The target is the homologous-pairing protein 2 winged helix domain-containing protein from a Nitrososphaeria archaeon.

Target sequence: MSEVTEEIKNQIVEYLKKVKRSVTSRDVAKALKLEKKIVDKAVNELVSEGKIEWVSFGGETRIKIPEATE

Starting minibinder sequence: MRELKRALKAVLRASEKDFVRESNRLIRELDMLADELKRMGHDDVDEILRFLKEGVRAKKRGTWSRKHTANFFFALSMLEDVIEKVEEANQ

Structure prediction before any mutation:
């Protein structure tokens, strides 16, 4: 896969829902067997859409599903 | 390279009041190394700088949006990768 698709974006969201913690985009790329560059572009789109969020944790960038405020 | 890595960490750890200062420091450190990094094959440095600068501009103007967050952190993530690769090459 050389392009960001809706399927790739869905895979990323579902993975993040499954792990229920923040992870690096490198972790996502490894887990889904996708190129890091493609994952990074997909993550950028997903964050822009509000479906996932970036966090700063332990001096590195990570991504996660936005927590539901209750 | 140490100074660039320290500047990146400072941005990641900065409070809201320190964000612009630390981000400008990061931009300066990256600017100083840009030509060297591009010669090493890290052509994404210009995109990183653009996104960081756009974010600082938006913060100072009070126009920061979700798109700025996405692009700024994308730039930070790319920079983390560049630093990691450079450090591996130097070991």
């Amino acid at each position: 896969m050389s392009e960001v698709t809706e399927e790739i974006k869905n895979q990323i969201v579902e993975y993040l829902k499954k792990v229920k913690r923040s992870v690096t985009s490198r972790d996502v790329a490894k887990a889904l067997k996708l190129e890091k560059k493609i994952v990074d572009k997909a993550v950028n789109e997903l964050v822009s859409e509000g479906k996932i969020e970036w966090v700063s944790f332990g001096g590195e960038t990570r991504i996660k599903i936005p927590e539901a405020t209750e | 390279m140490r100074e660039l890595k320290r500047a990146l960490k400072a941005v990641l750890r900065a409070s809201e009041k320190d964000f612009v200062r630390e981000s400008n420091r990061l931009i300066r450190e990256l600017d100083m190394l840009a030509d060297e990094l591009k010669r090493m094959g890290h052509d994404d440095v210009d995109e990183i700088l653009r996104f960081l600068k756009e974010g600082v501009r938006a913060k100072k103007r009070g126009t920061w949006s979700r798109k700025h967050t996405a692009n700024f952190f994308f730039a930070l993530s790319m920079l983390e990768d560049v630093i990691e690769k450079v450090e591996e090459a130097n070991q």

All structures and outcomes here are computed predictions, not experimental measurements.

## Step 1: Ser23, Phe51, Thr63

Binder residues Ser23, Phe51 and Thr63 make no lasting contact with the target. Evaluate serine 23 to glycine, phenylalanine 51 to leucine and threonine 63 to serine: better binder, worse binder or equivalent?

Prediction: About equivalent. The new residues also stay off the target, which probably explains the tolerance. The starting sequence remains the best design so far.

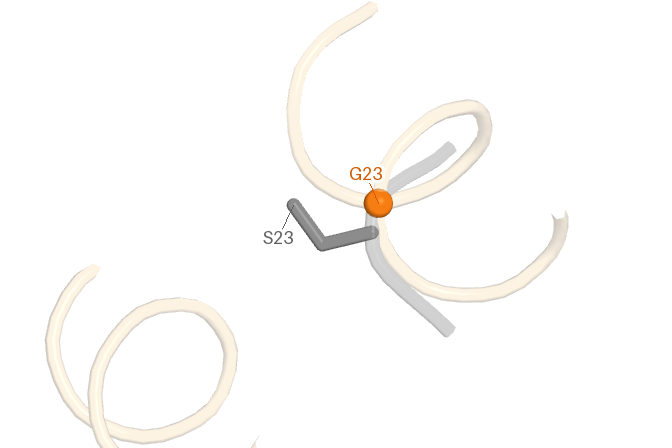
Serine 23 to glycine, with no target residue near enough to draw; close-ups show old side chains in gray, new ones in orange and target residues in blue. Here and below, any dashes link polar atoms that lie close in one sampled model; some don't hold up in repeat predictions, and the text doesn't count them.

## Step 2: Lys9, Phe73, Glu80

Binder Lys9 hydrogen-bonds to the target's Gly59 backbone, Phe73 rests against target Trp54 and Thr61, and Glu80 hydrogen-bonds to that threonine. Does swapping lysine 9 to serine, phenylalanine 73 to valine and glutamate 80 to tyrosine damage the interface?

Prediction: Yes, binding likely suffers greatly, and the swaps are dropped. No reliable bound arrangement emerges. Shorter side chains may fall short of the target, while tyrosine cannot reproduce a carboxylate's hydrogen bonding.

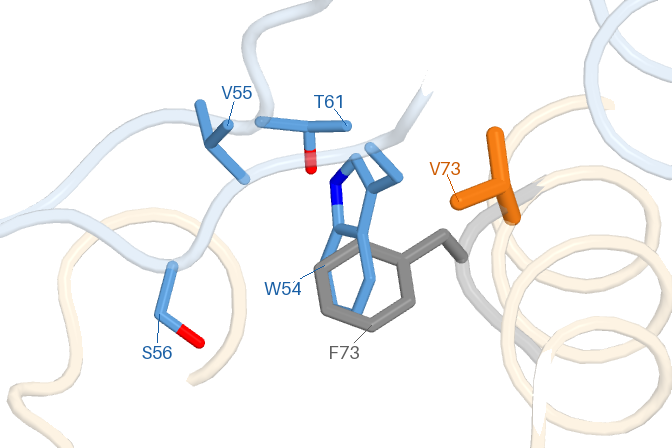
Phenylalanine 73 to valine, beside target Trp54, Val55, Ser56 and Thr61.

## Step 3: Leu12, Arg66, Ala70

Binder Leu12 lies against target Gly59 and Glu60, while Arg66 and Ala70 cover target Val47 and Ser48. How do leucine 12 to phenylalanine, arginine 66 to valine and alanine 70 to serine affect binding?

Prediction: Very unfavourably, so none is kept. The binder's placement becomes uncertain. Short valine and polar serine may cover target Val47 poorly, though the bulkier residue 12 could also contribute.

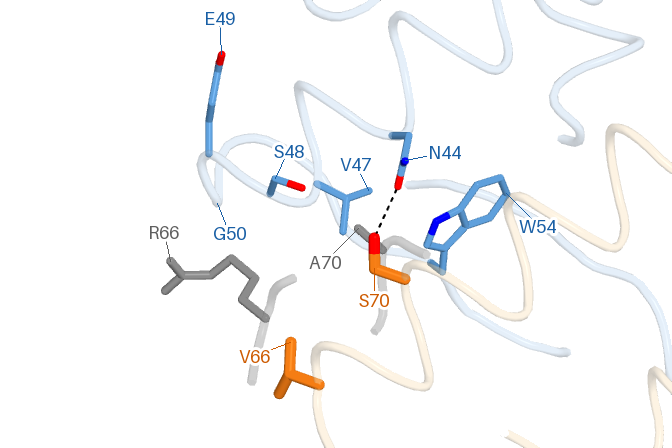
Alanine 70 to serine and arginine 66 to valine, near target Asn44, Val47, Ser48 and Gly50.

## Step 4: Asn71, Phe74, Leu76

On the binder's fourth helix, Asn71 hydrogen-bonds to target Asn44, Phe74 meets target Asp40 and Asn44, and Leu76 grazes target Thr61. Do asparagine 71 to threonine, phenylalanine 74 to asparagine and leucine 76 to asparagine make a stronger or weaker binder?

Prediction: Much weaker, and the set is discarded. There is no dependable complex to inspect, but losing two hydrophobic side chains plausibly undermines this helix's packing.

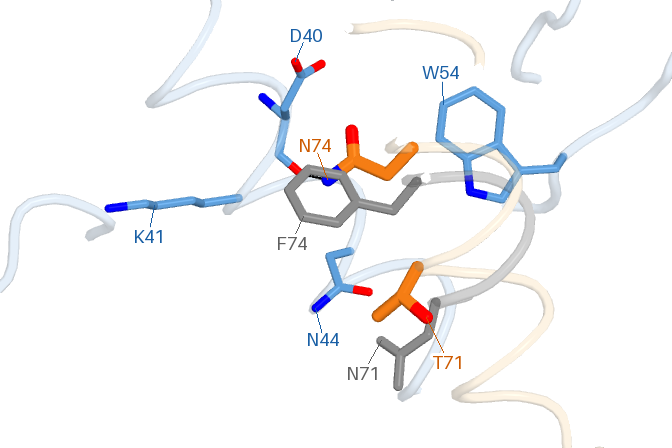
Phenylalanine 74 to asparagine and asparagine 71 to threonine, with target Asp40, Lys41, Asn44 and Trp54.

## Step 5: Ser77, Glu80, Glu84

Binder Ser77 touches target Trp54, Glu80 hydrogen-bonds to target Thr61, and Glu84 forms a salt bridge with target Arg26. Evaluate serine 77 to arginine, glutamate 80 to isoleucine and glutamate 84 to lysine: better, worse or equivalent?

Prediction: A far worse binder, with no clear docking position, and it is set aside. Arginine may crowd the interface, isoleucine's side chain cannot hydrogen-bond, and lysine may repel target Arg26.

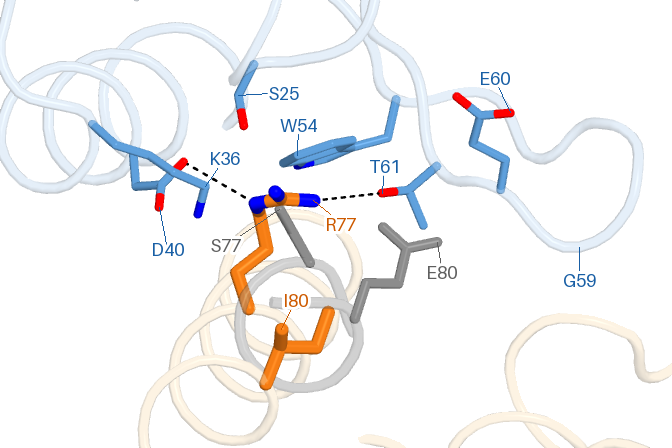
Serine 77 to arginine and glutamate 80 to isoleucine, near target Ser25, Asp40, Trp54 and Thr61.

## Step 6: Lys9, Asp81, Glu84

Binder Lys9 contacts target Gly59, Asp81 pairs with target Lys36 while sitting near the like-charged Asp40, and Glu84 pairs with target Arg26. Do lysine 9 to histidine, aspartate 81 to tyrosine and glutamate 84 to histidine harm the interface?

Prediction: Yes, binding likely suffers, and the best design so far stands. The new contacts are uncertain, but largely neutral replacements would be expected to forfeit the salt bridges.

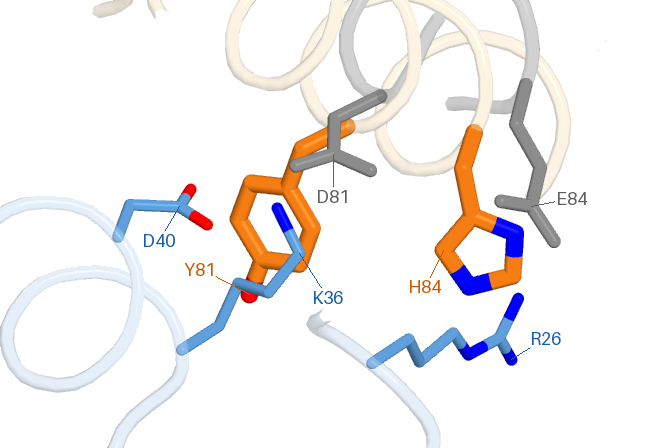
Aspartate 81 to tyrosine and glutamate 84 to histidine, with target Arg26, Lys36 and Asp40.

## Step 7: Arg13, Phe74, Glu84

Binder Arg13 brushes target Gly59, Phe74 lies over target Asp40 and Asn44, and Glu84 reaches target Arg26. What is the effect of arginine 13 to glutamine, phenylalanine 74 to aspartate and glutamate 84 to aspartate?

Prediction: Strongly unfavourable for binding, and nothing carries forward. No trustworthy complex appears. One plausible cause is repulsion between the new Asp74 and target Asp40.

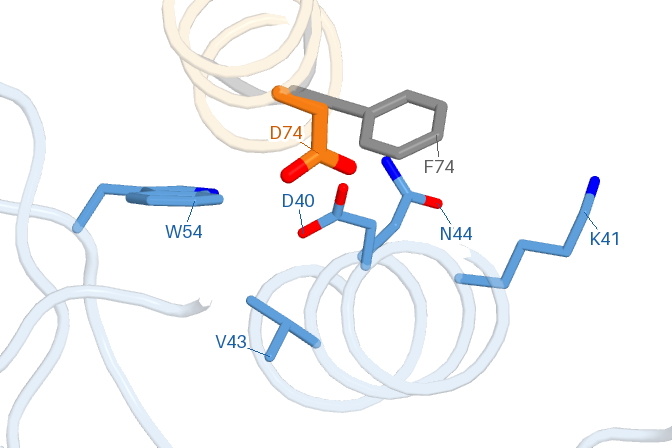
Phenylalanine 74 to aspartate, overlaid on the earlier design's pose, near target Asp40, Asn44 and Trp54.

## Step 8: Phe19, Arg61, Phe74

Binder Phe19 and Arg61 have no steady target partners, whereas Phe74 meets target Asp40 and Asn44. With phenylalanine 19 to glutamine, arginine 61 to lysine and phenylalanine 74 to leucine, is the binder stronger or weaker?

Prediction: Weaker, so the swaps are dropped. Leu74 keeps the same partners and binder Ser77 gains a hydrogen bond to target Ser25, but Leu12 loses its hold on target Ser56, Gly59 and Glu60. That loss may explain the decline, though which swap causes it is unclear.

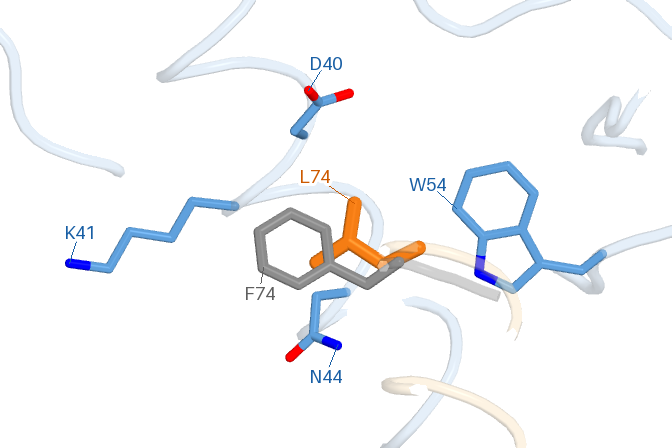
Phenylalanine 74 to leucine, beside target Asp40, Lys41, Asn44 and Trp54.

## Step 9: Ala70, Asn71, Phe73

Binder Ala70 sits against target Val47 and Ser48, Asn71 hydrogen-bonds to target Asn44, and Phe73 leans on target Trp54 and Thr61. Evaluate alanine 70 to serine, asparagine 71 to serine and phenylalanine 73 to tyrosine: better, worse or equivalent?

Prediction: A worse binder, and it is not kept. Its position on the target is unresolved. The added hydroxyls may be costly to bury, and Ser71 may not reach target Asn44.

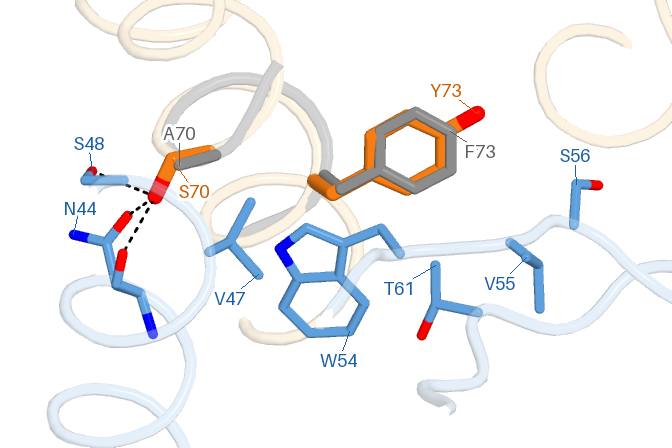
Alanine 70 to serine and phenylalanine 73 to tyrosine, near target Val47, Ser48, Trp54 and Thr61.

## Step 10: Phe73, Phe74, Glu84

Binder Phe73 and Phe74 together cover target Trp54, Thr61, Asp40 and Asn44, and Glu84 pairs with target Arg26. Do phenylalanine 73 to leucine, phenylalanine 74 to proline and glutamate 84 to isoleucine damage the interface?

Prediction: Yes, binding likely suffers severely, and the set is discarded. No bound arrangement is convincing. Proline may distort the helix, compounding the removal of aromatic surface and a negative charge.

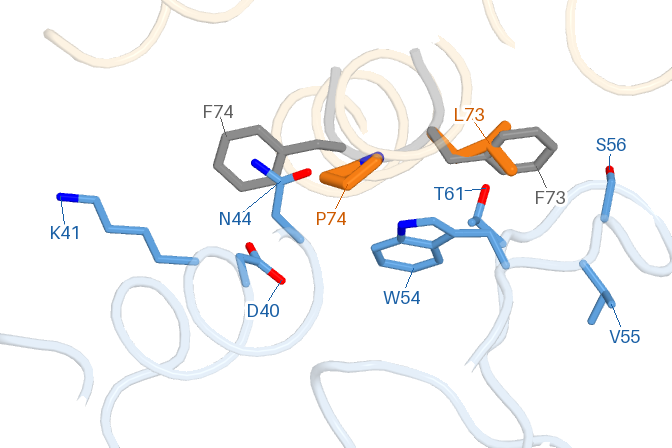
Phenylalanine 73 to leucine and phenylalanine 74 to proline, with target Asp40, Asn44, Trp54 and Thr61.

## Step 11: Leu33, Thr69, Phe74

Binder Leu33 has no lasting target contact, Thr69 grazes target Trp54, and Phe74 rests on target Asp40 and Asn44. How do leucine 33 to asparagine, threonine 69 to asparagine and phenylalanine 74 to valine affect binding?

Prediction: Very favourably, and this becomes the best design so far. Val74 nestles against target Asp40 and Trp54, Asn69 brushes target Val47 and Trp54, and Asn33 stays off the interface. Binder Ser77 gains a hydrogen bond to target Ser25, but it also does so in the weaker design of step 8. Compact, nonpolar valine may fit better than phenylalanine or leucine, although its share of the gain cannot be separated from the other swaps.

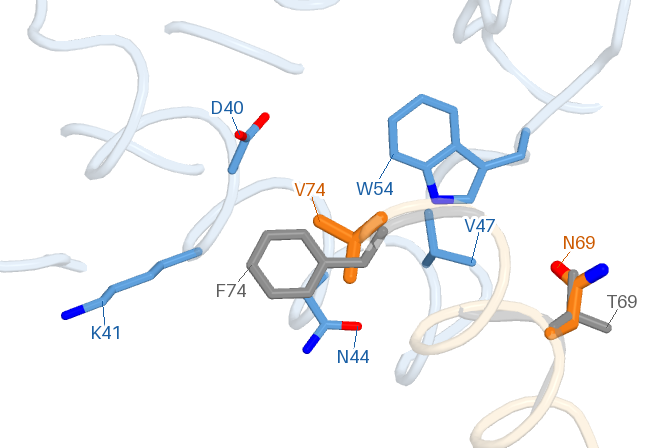
Phenylalanine 74 to valine and threonine 69 to asparagine, near target Asp40, Asn44, Val47 and Trp54.

## Step 12: Arg66, Lys67, Glu80

Binder Arg66 lies along target Val47, Ser48 and Gly50, Lys67 skims target Asn44 and Ser48, and Glu80 hydrogen-bonds to target Thr61. Do arginine 66 to asparagine, lysine 67 to arginine and glutamate 80 to glutamine give a stronger or weaker binder?

Prediction: Much weaker than the best design so far, which stays. The complex is poorly defined. Asparagine may lack the necessary reach, and glutamine may accept hydrogen bonds less well than glutamate.

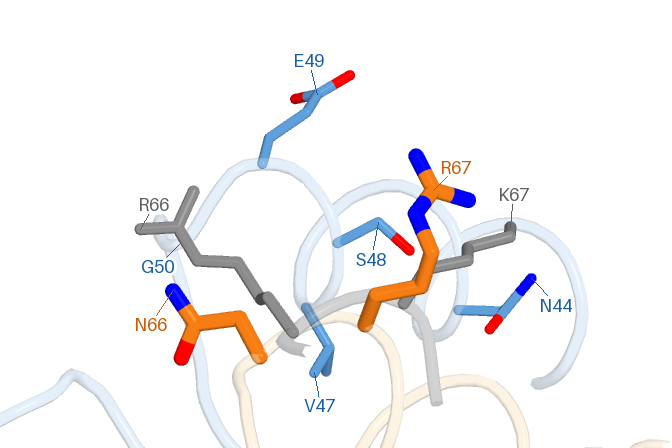
Arginine 66 to asparagine and lysine 67 to arginine, beside target Asn44, Val47, Ser48 and Gly50.

## Step 13: Ser23, His42, Val56

Binder Ser23 in helix two, His42 in a loop and Val56 in helix three all lack steady target contacts. Evaluate serine 23 to alanine, histidine 42 to phenylalanine and valine 56 to alanine: better, worse or equivalent?

Prediction: A better binder, and all three swaps carry forward. None engages the target, yet binder Ser77 gains a hydrogen bond to target Asp40, and binder Asp81 no longer sits close to that acid. A subtle adjustment of the fold may be responsible, since the swapped residues' contacts offer no explanation.

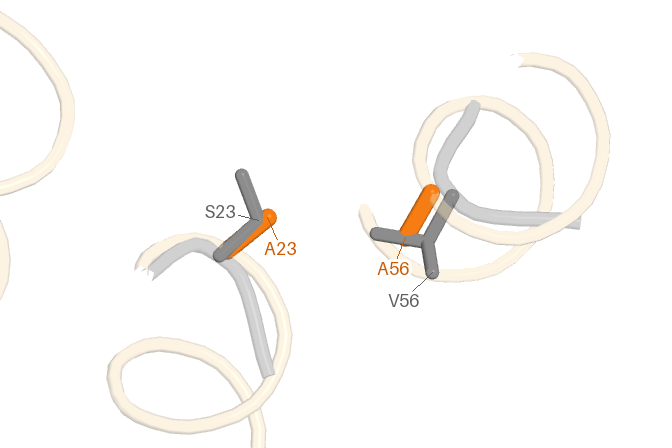
Serine 23 to alanine and valine 56 to alanine, with no target residue close enough to show.

## Step 14: Lys9, Phe73, Val74

Binder Lys9 hydrogen-bonds to target Gly59, Phe73 contacts target Trp54, and Val74 now touches target Asp40, Asn44 and Trp54. Do lysine 9 to methionine, phenylalanine 73 to methionine and valine 74 to proline harm the interface?

Prediction: Yes, binding likely falls sharply, so they are dropped. Met9 still touches Gly59 without the hydrogen bond, Met73 spreads over target Trp54 to Ser56, and Pro74 retains only Trp54. Binder Asn71 loses its bond to target Asn44, while Asn69 and Ser77 gain bonds to target Trp54 and Thr61, respectively. Proline may shift the helix into a poorer fit despite those gains.

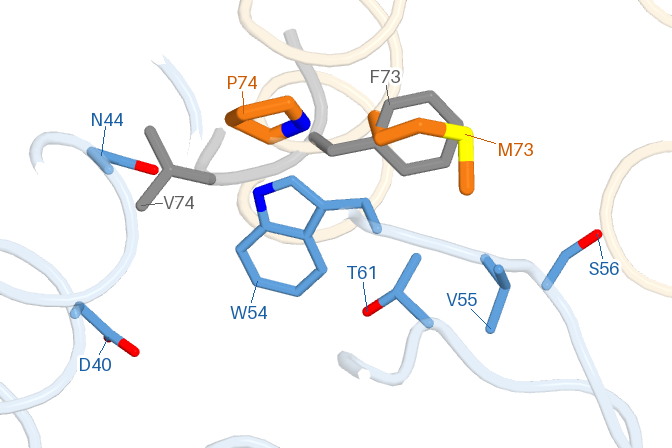
Phenylalanine 73 to methionine and valine 74 to proline, with target Asp40, Asn44, Trp54 and Ser56.

## Step 15: Leu12, Phe73, Met78

Binder Leu12 meets target Ser56, Gly59 and Glu60, Phe73 rests on target Trp54, and Met78 grazes target Asp40. What is the effect of leucine 12 to histidine, phenylalanine 73 to tryptophan and methionine 78 to histidine?

Prediction: Highly unfavourable for binding, and none is kept. His12 hydrogen-bonds to target Ser56 and Thr61, Trp73 contacts target Trp54 and Thr61, and His78 remains peripheral. However, binder Lys9 loses target Gly59, and Arg66 loses target Val47. The new rings may gain local contacts by displacing others.

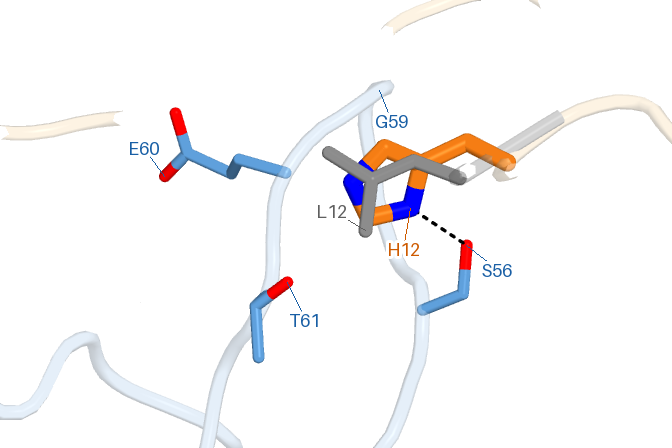
Leucine 12 to histidine, among target Ser56, Gly59, Glu60 and Thr61.

## Step 16: Phe73, Glu80, Glu84

Binder Phe73, Glu80 and Glu84 engage target Trp54, Thr61 and Arg26, respectively. With phenylalanine 73 to leucine, glutamate 80 to glutamine and glutamate 84 to alanine, is the binder stronger or weaker?

Prediction: Far weaker, leaving the best design so far unchanged. The binder cannot be placed reliably. Removing an aromatic ring and two carboxylates probably loosens several attachments at once.

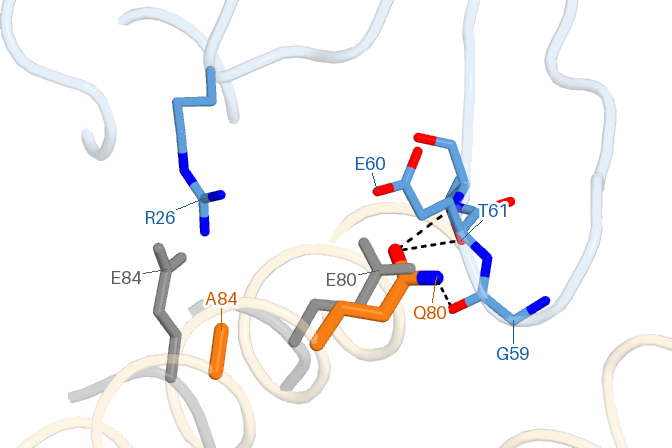
Glutamate 80 to glutamine and glutamate 84 to alanine, near target Arg26, Gly59, Glu60 and Thr61.

## Step 17: Arg13, Ala70, Glu84

Binder Arg13 brushes target Gly59, Ala70 fits against target Val47 and Ser48, and Glu84 pairs with target Arg26. Evaluate arginine 13 to serine, alanine 70 to glycine and glutamate 84 to aspartate: better, worse or equivalent?

Prediction: A much worse binder, and it is set aside. Asp84 preserves the salt bridge and Phe73 picks up target Thr61, but Ser13 has no steady partner and Gly70 only skims the surface. Losing alanine's methyl group may cost both packing and helix stability, though the other swaps could contribute.

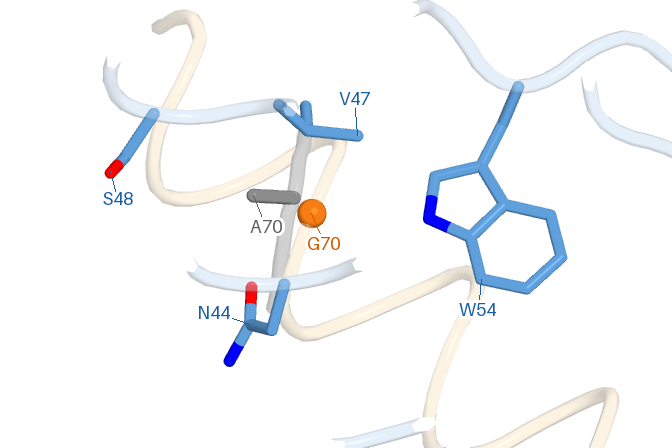
Alanine 70 to glycine, beside target Asn44, Val47, Ser48 and Trp54.

## What this target wants

The best design overall comes from step 13 and is predicted to bind far better than the start. It carries Asn33, Asn69 and Val74 from step 11, plus Ala23, Phe42 and Ala56.

Final sequence: MRELKRALKAVLRASEKDFVREANRLIRELDMNADELKRMGFDDVDEILRFLKEGARAKKRGTWSRKHNANFFVALSMLEDVIEKVEEANQ

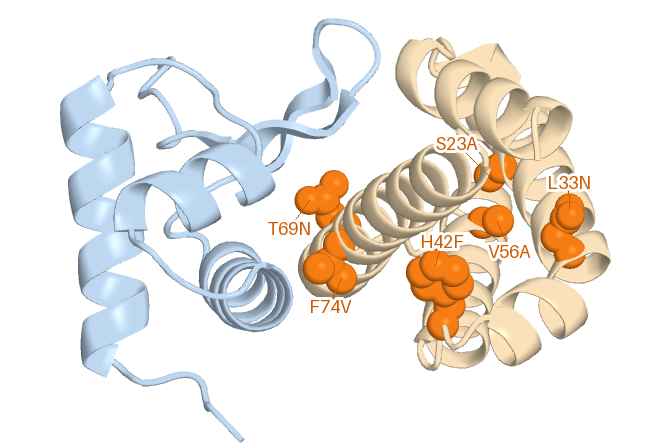
The final complex, with the target in pale blue, the binder in pale orange and side chains that differ from the start as orange spheres.

Because swaps come in groups, preferences at single positions are inferences. The predictions favour an interface carried by the binder's fourth helix: long Arg66 and small Ala70 against target Val47 and Ser48, and aromatic Phe73 and compact, nonpolar Val74 against target Trp54. They also favour hydrogen bonds from Asn71 to target Asn44, from small Ser77 to target Ser25, Lys36 and Asp40, and from Glu80 to target Thr61, which binder Leu76 also touches. Acids at binder positions 81 and 84 complement target Arg26. On the first helix, Lys9 and Leu12 hold the target's loop around Gly59.

The predictions disfavour sets of swaps that put proline or glycine in the fourth helix, place a polar residue at 74, replace Phe73, strip the acids at 80 and 84, or loosen the first helix's hold, even when new contacts appear elsewhere.